# Designing a nanobody against the PA domain of RNF133

The target was the protease-associated (PA) domain of rat RNF133, an E3 ubiquitin-protein ligase. Its site combined strands rich in valine and isoleucine, neighbouring loops, and a helix bearing both charged and hydrophobic side chains.

Target sequence: SSILKRVAGVVVPPEGKIQNACDPNTSFILPRNKEPWIALIERGGCAFTQKIKVASENGARGVIIYNFPGTGNQVFPMSHQAFEDIVVVMIGNVKGMEILHLI

Starting nanobody (VHH): QVQLVESGGGLVQPGGSLRLSCAASGFISSISDMYWVRQAPGKGPEWLSHMDIDDGSTKYTDSVKGRFTISRDNAKNTLYLQMNSLKPDDTAVYYCVALTFDGRLVIYWGQGTQVTVSS

Modelled complex:
Amino acid sequence: SSILKRVAGVVVPPEGKIQNACDPNTSFILPRNKEPWIALIERGGCAFTQKIKVASENGARGVIIYNFPGTGNQVFPMSHQAFEDIVVVMIGNVKGMEILHLI
Amino acid sequence: QVQLVESGGGLVQPGGSLRLSCAASGFISSISDMYWVRQAPGKGPEWLSHMDIDDGSTKYTDSVKGRFTISRDNAKNTLYLQMNSLKPDDTAVYYCVALTFDGRLVIYWGQGTQVTVSS
Repeated sequence: SSILKRVAGVVVPPEGKIQNACDPNTSFILPRNKEPWIALIERGGCAFTQKIKVASENGARGVIIYNFPGTGNQVFPMSHQAFEDIVVVMIGNVKGMEILHLI
Repeated sequence: QVQLVESGGGLVQPGGSLRLSCAASGFISSISDMYWVRQAPGKGPEWLSHMDIDDGSTKYTDSVKGRFTISRDNAKNTLYLQMNSLKPDDTAVYYCVALTFDGRLVIYWGQGTQVTVSS
């Protein structure tokens, strides 16, 4: 396995109104000077593997998936089998919204 | 920077118990979430448990719910995983993971501690 000890980056959500990264053509407004970045993506609409694929193909160093609107800070168990090349964690919706507000 | 150091792993019989520790040091005030993750040989990482550091809420994956308990000693900045009713399928390297946000988002992993459940 290739577990990284530290994954750092600026937080970048999907561009536009749709925040779930399920569309293969989803774009991100990437940081200047090719700084490392971490995708912040809303849960829902498709499998976690699709969201991770989209983020990885756009060059993300990691993926944060936040839970559905209306779930407070509840975290959902994420069952996944193949995130060997990219670090993925989940957070609650409220925390996701707080991060979005600060960026 | 944050440093995470896991300890408490070892060899244990099926049905036994272990308590894992994860000592956090450095700029720990920015930690917002902590997790336990394990990786068995030949498999990808498996999310086990989460703690929201701000409100203390916890969540578990179904395979460990009722057997494992995440807890934290704020005075020692240490996260614990109490593991009861251990099964051979629980054999893995166990990692402590922390999420920090301070203008930038950083995910830290500890070095891992080996747990082996075998007769």

Residues are numbered sequentially along each chain, not by an antibody scheme. All structures and outcomes were computed, not measured. Each design was made from, and compared with, the best so far, called the incumbent.

## 1. D52G

The binder's Asp52, in CDR2, hydrogen-bonded to target Asn73 and formed a salt bridge with target Lys95. Carrying D52G, the predicted complex appeared about as stable as the incumbent. Glycine made no steady contact, and binder Ser32 and Asp33 also lost their bonds to Lys95, suggesting that this polar network had some slack. The mutation was not kept.

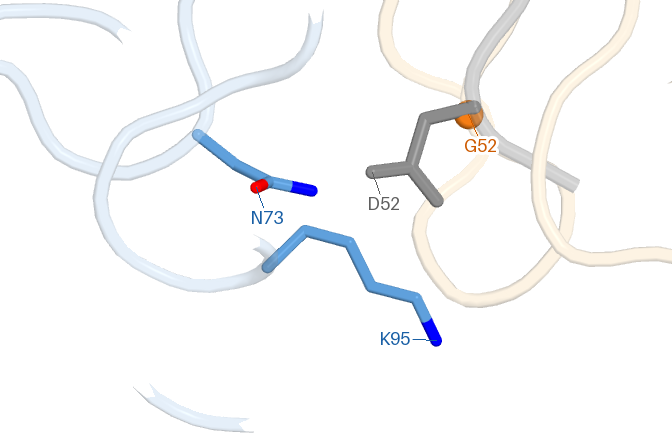
D52G near target Asn73 and Lys95, with the old side chain gray, the new one orange and target residues blue. Only one of the repeated predictions is pictured each time, with dashes for its possible hydrogen bonds; only those that persist from model to model count as bonds in the text.

## 2. R104N

In CDR3, Arg104 lay against target Gly9, close to the like charge of target Arg6. In silico, R104N left affinity essentially unaltered, and the incumbent stood. Asparagine only grazed target Gly9 and Val10, so any relief from repulsion may have been offset by poorer packing.

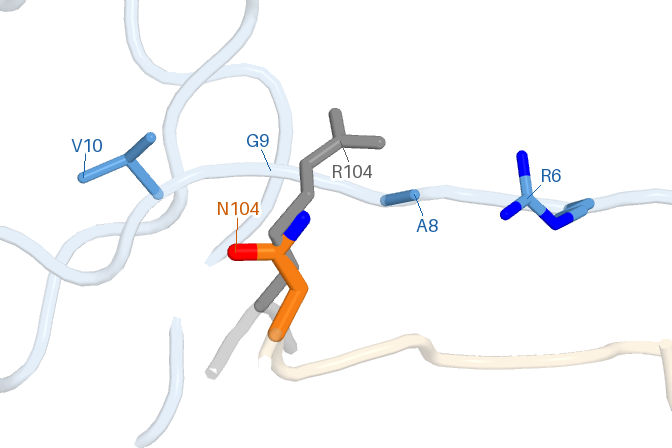
R104N beside target Arg6, Ala8, Gly9 and Val10.

## 3. D33W

Asp33, in CDR1, formed a salt bridge with target Lys95. For D33W, the computed verdict was far worse, and it was discarded. The variant could not be placed reliably on the target. Since design 1 had tolerated losing this salt bridge, the indole's bulk was the likelier problem.

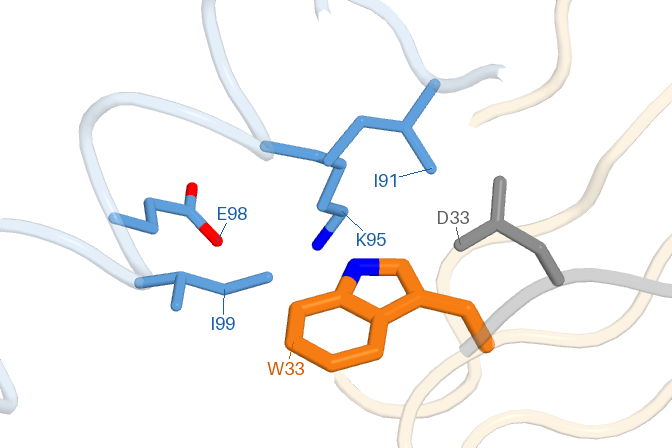
D33W with target Ile91, Lys95, Glu98 and Ile99.

## 4. D55L

Asp55, in CDR2, only brushed target Asn73. With D55L, the nanobody was predicted to bind less readily, so aspartate stayed. Leucine packed against Asn73, but binder Asp54 lost its salt bridge to target Lys95. A hydrophobic side chain beside a polar amide probably offered little in return.

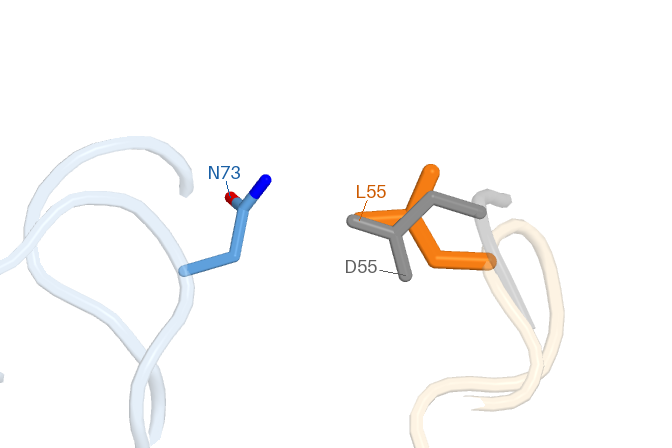
D55L next to target Asn73.

## 5. H50M

His50, in CDR2, rested on target Val75. The modelled effect of H50M on binding was a large reduction, and it was rejected. No dependable binding mode emerged. Although methionine generally suits a valine partner, the flat, polar imidazole may have supplied a shape that a flexible chain could not.

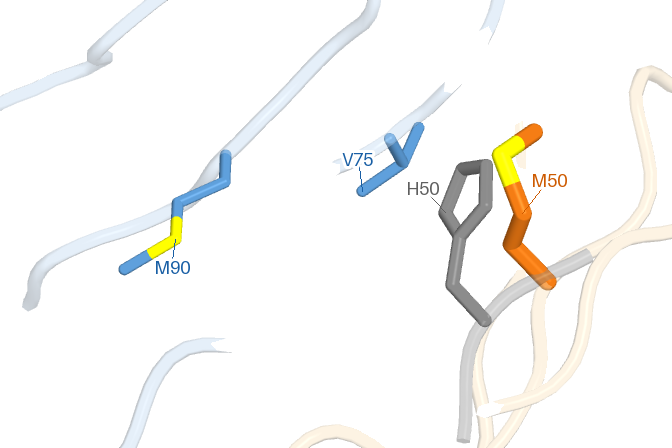
H50M with target Val75 and Met90.

## 6. S32V

Ser32, in CDR1, made a backbone hydrogen bond to target Lys95. The S32V variant's predicted affinity was lower than the incumbent's, and serine remained. Valine packed against Lys95 without the hydrogen bond. A branched, nonpolar side chain may fit poorly beside this charged residue.

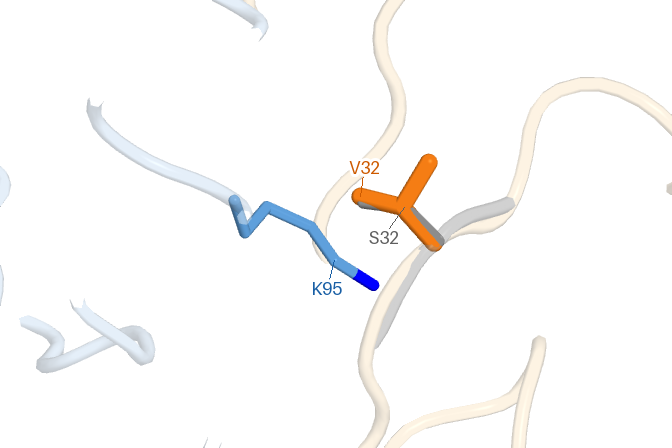
S32V beside target Lys95.

## 7. F101I

Phe101, in CDR3, packed against target Ile99 and Leu102. Carrying F101I, the modelled complex appeared less stable than the incumbent, which was retained. Isoleucine reached Ile99 but not Leu102. Binder Ser32 gained a hydrogen bond to target Lys95, while binder Leu105 traded target Ile38 for Ile99. That rearrangement may have been part of the cost.

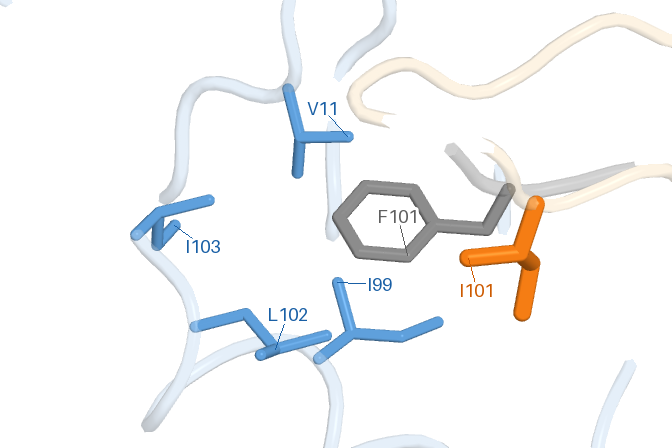
F101I among target Val11, Ile99, Leu102 and Ile103.

## 8. I107S

Ile107, in CDR3, paired its backbone with target Val7 and laid its side chain on target Val87 and Val89. In silico, I107S lowered affinity sharply and was dropped. The prediction gave no trustworthy arrangement of the two chains. Small, polar serine presumably could not cover the valines or support the strand pairing as well.

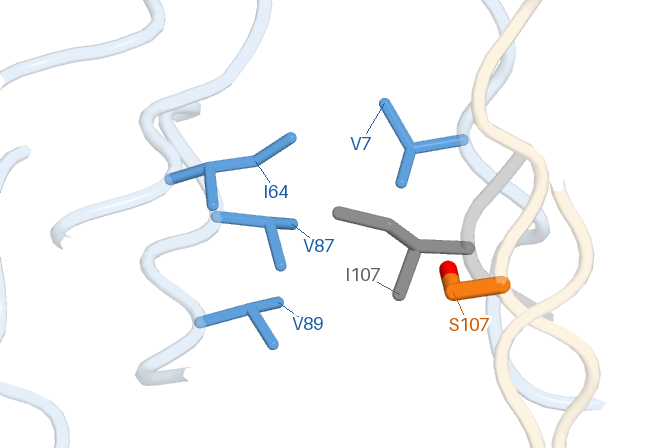
I107S with target Val7, Ile64, Val87 and Val89.

## 9. R104Y+L105I

In CDR3, Arg104 touched target Gly9 near Arg6, while Leu105 paired its backbone with Gly9 and packed against target Val11, Ile38 and Ile64. For R104Y+L105I, the computed verdict was better, making this the new incumbent.

Tyrosine spread across target Ala8, Gly9 and Val10, isoleucine preserved leucine's contacts, and binder Leu99 gained target Ile64. Removing the positive charge had not sufficed in design 2, so broader packing was a plausible explanation, though neither mutation could be credited separately.

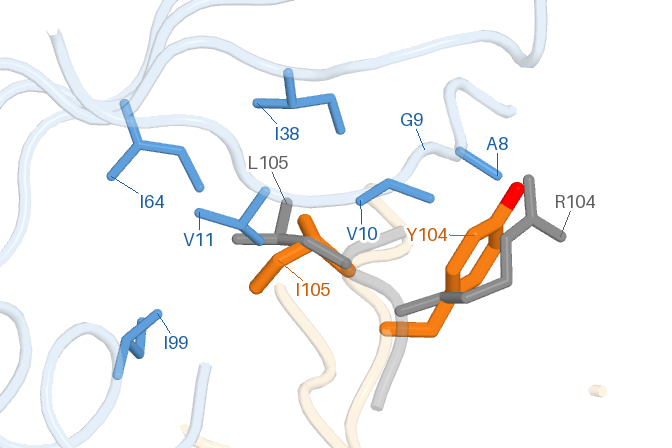
R104Y+L105I with target Ala8, Gly9, Val10, Val11, Ile38 and Ile64.

## 10. D52S+F101L

Binder Asp52 bonded to target Asn73 and Lys95, and binder Phe101 lay on target Ile99 and Leu102. With D52S+F101L, the nanobody was expected to bind less readily, and the pair was set aside.

Serine scarcely reached Asn73, and leucine contacted Lys95 and Ile99 but not Leu102. Binder Ser32 lost its backbone bond to Lys95, and binder Asp54 approached the like charge of target Glu98. The leucine echoed design 7, but either mutation could have contributed.

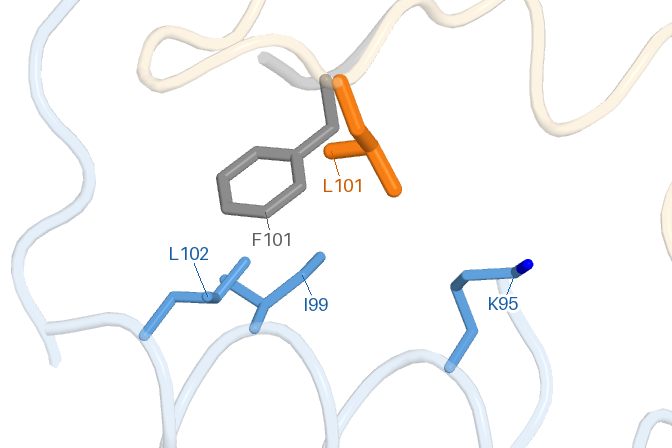
F101L with target Lys95, Ile99 and Leu102.

## 11. S32V+V106I

Binder Ser32 touched target Lys95 and bonded to it through the backbone, while Val106, in CDR3, packed against target Arg6 and Ala8. The predicted effect of S32V+V106I on binding was a reduction, so neither was kept.

Both positions retained their contacts, but binder Leu99 lost target Ile64. S32V had already fared worse alone, making it a suspect, although the surviving backbone bond argued against hydrogen bonding as the whole explanation.

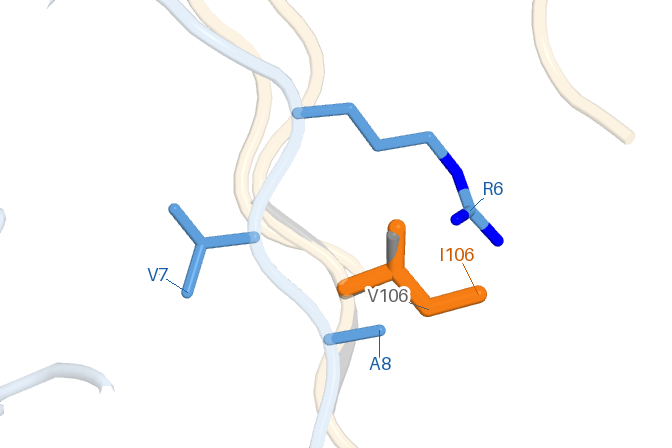
V106I beside target Arg6, Val7 and Ala8.

## 12. D33E+F101W

Binder Asp33 paired with the charge of target Lys95, and binder Phe101 covered target Ile99 and Leu102. The D33E+F101W variant's computed affinity was about the same as the incumbent's, which stayed in place. Glutamate kept the salt bridge and added target Ile91, while tryptophan kept both hydrophobic partners. Conserved chemistry probably explained the tie, though opposing effects could have cancelled.

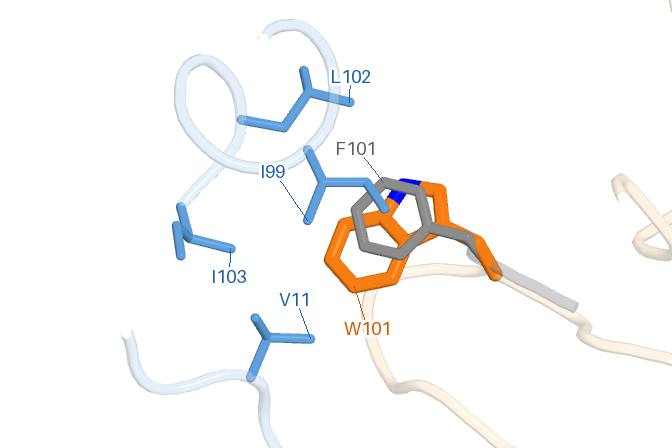
F101W among target Val11, Ile99, Leu102 and Ile103.

## 13. K59Y

Lys59, in CDR2, lay against target Val75 and Pro77. Carrying K59Y, the predicted complex appeared more stable, and this design became the incumbent. Tyrosine contacted both residues and added target Phe76. An aromatic ring likely suited this nonpolar loop better than a charged, flexible chain.

Elsewhere, binder Ser32 gained a hydrogen bond to target Lys95, binder Asp55 packed against target Asn73, and binder Asp54 neared target Glu98. The gain came despite binder Asp33 losing its salt bridge, Tyr35 its packing on target Val89, and Trp109 its backbone bond to target Lys5.

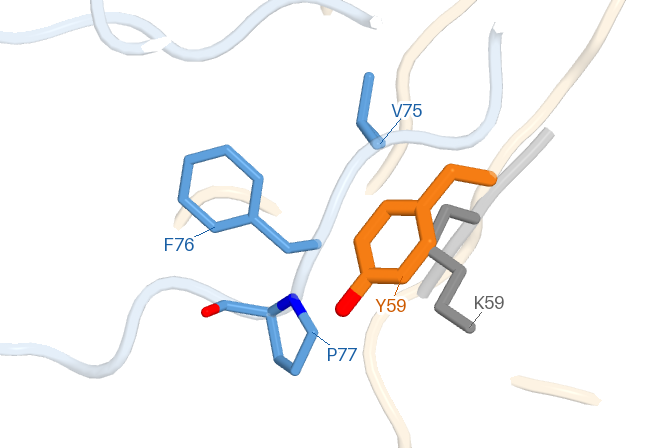
K59Y against target Val75, Phe76 and Pro77.

## 14. L99V+Y104Q

In CDR3, Leu99 touched target Ile64, and Tyr104 covered target Ala8, Gly9 and Val10. In silico, L99V+Y104Q lowered affinity, and the pair was not adopted. Valine contacted target Val89 instead, and glutamine gave up Ala8. Binder Asp52 gained packing on target Asn73, while binder Ser32 lost a hydrogen bond to target Lys95. Reduced nonpolar coverage at either mutated position could have been responsible.

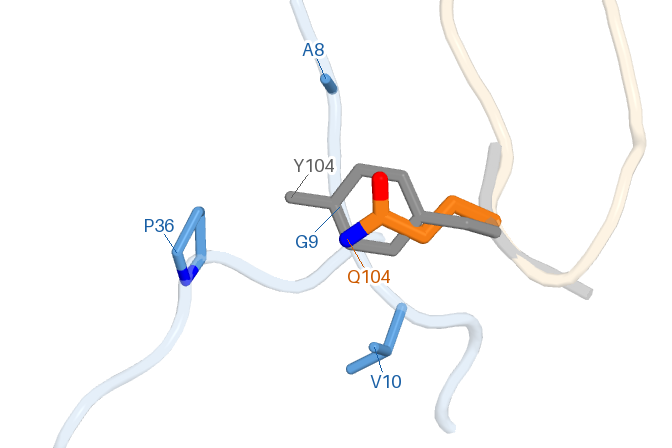
Y104Q with target Ala8, Gly9, Val10 and Pro36.

## 15. F101D

In the incumbent, binder Phe101 packed against target Val11, Ile99, Leu102 and Ile103. For F101D, the computed verdict was better, and it became the incumbent.

Aspartate made no steady target contact, and the nanobody shifted position. Framework Pro45 gained a backbone bond with target His80, while binder Asp33 regained target Lys95 and binder Tyr35 regained target Val89. Binder Ser32 and Asp54 lost bonds to Lys95, as did binder Asp52 to target Asn73. Local contacts did not explain the gain. Isoleucine, leucine and tryptophan had all stayed on the helix, so letting go of it may have permitted a better overall fit.

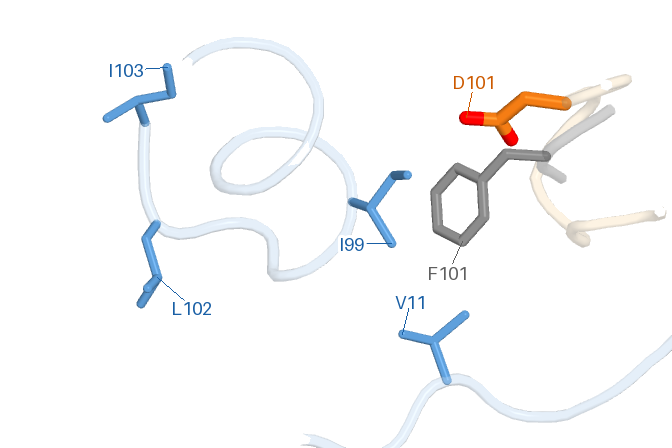
F101D with target Val11, Ile99, Leu102 and Ile103.

## 16. D33Y+Y59W

Binder Asp33 packed against target Lys95 and formed a salt bridge with it, while binder Tyr59 covered target Val75, Phe76 and Pro77. With D33Y+Y59W, the nanobody was predicted to bind far less readily, and the incumbent held. No convincing complex was obtained. An aromatic at position 33 recalled design 3, but the tryptophan at 59 could be neither blamed nor cleared.

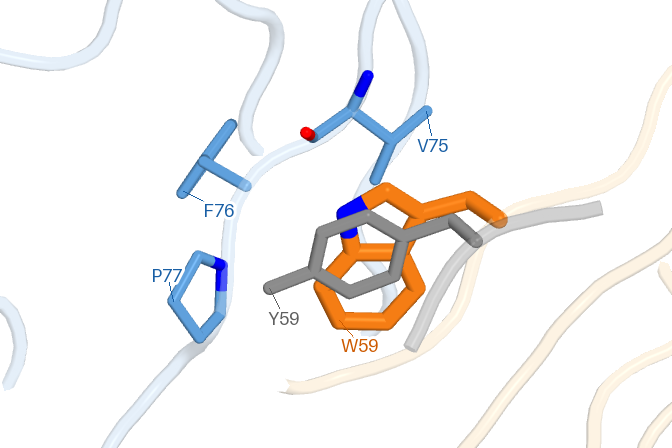
Y59W beside target Val75, Phe76 and Pro77.

## 17. I105K

Binder Ile105 paired its backbone with target Gly9 and packed against target Val11, Ile38 and Ile99. The modelled effect of I105K on binding was a large reduction, and isoleucine stayed. The variant's placement was too uncertain to assign contacts. Burying a charge where leucine and isoleucine had both fitted was probably too costly.

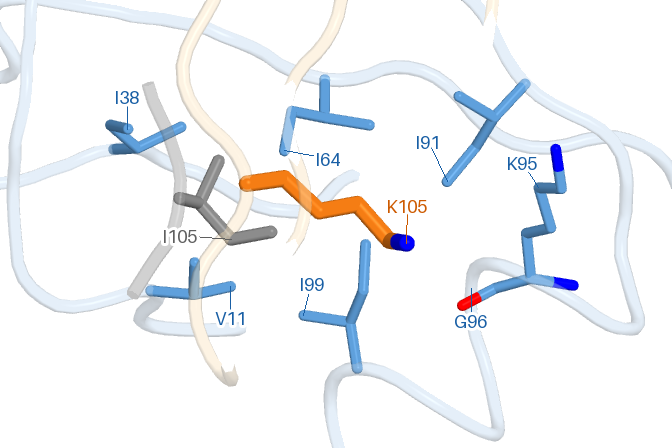
I105K laid onto the earlier design's pose, with target Val11, Ile38, Ile64 and Ile99 among the surrounding residues.

## The final design

The best design came from design 15 and carried K59Y+F101D+R104Y+L105I. It was predicted to be far better than the start, with a confidently modelled interface.

Final sequence: QVQLVESGGGLVQPGGSLRLSCAASGFISSISDMYWVRQAPGKGPEWLSHMDIDDGSTYYTDSVKGRFTISRDNAKNTLYLQMNSLKPDDTAVYYCVALTDDGYIVIYWGQGTQVTVSS

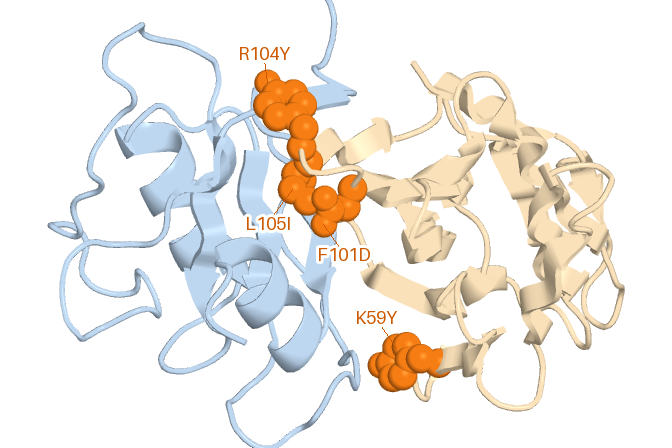
The final complex, with the target pale blue, the binder pale orange and side chains that differ from the start as orange spheres.

## What this target wants from a binder

The predictions favored a strand-like grip, with the backbones of binder Ile105, Ile107 and Trp109 bonded to target Gly9, Val7 and Lys5. Position 105 suited leucine or isoleucine against target Val11 and Ile38, and position 107 suited isoleucine against target Val87 and Val89. Binder Tyr35, Pro45 and Trp47, never mutated, extended the final interface over target Met78, His80 and Met90.

Around this core, the models favored tyrosine at binder position 59 on the target's Val75–Pro77 loop, histidine at 50, and an acidic residue at 33 facing target Lys95. Tyrosine at 104 was supported only alongside L105I. Aspartate at 101 was preferred, apparently through repositioning of the binder.

The predictions disfavored lysine at 105, serine at 107, methionine at 50 and bulky aromatics at 33, and less strongly valine at 32, leucine at 55 and isoleucine at 101. Hydrophobic side chains appeared most useful on the target's strands and nonpolar loop, and were best avoided in the CDR1 and CDR2 positions facing its Lys95 and Asn73.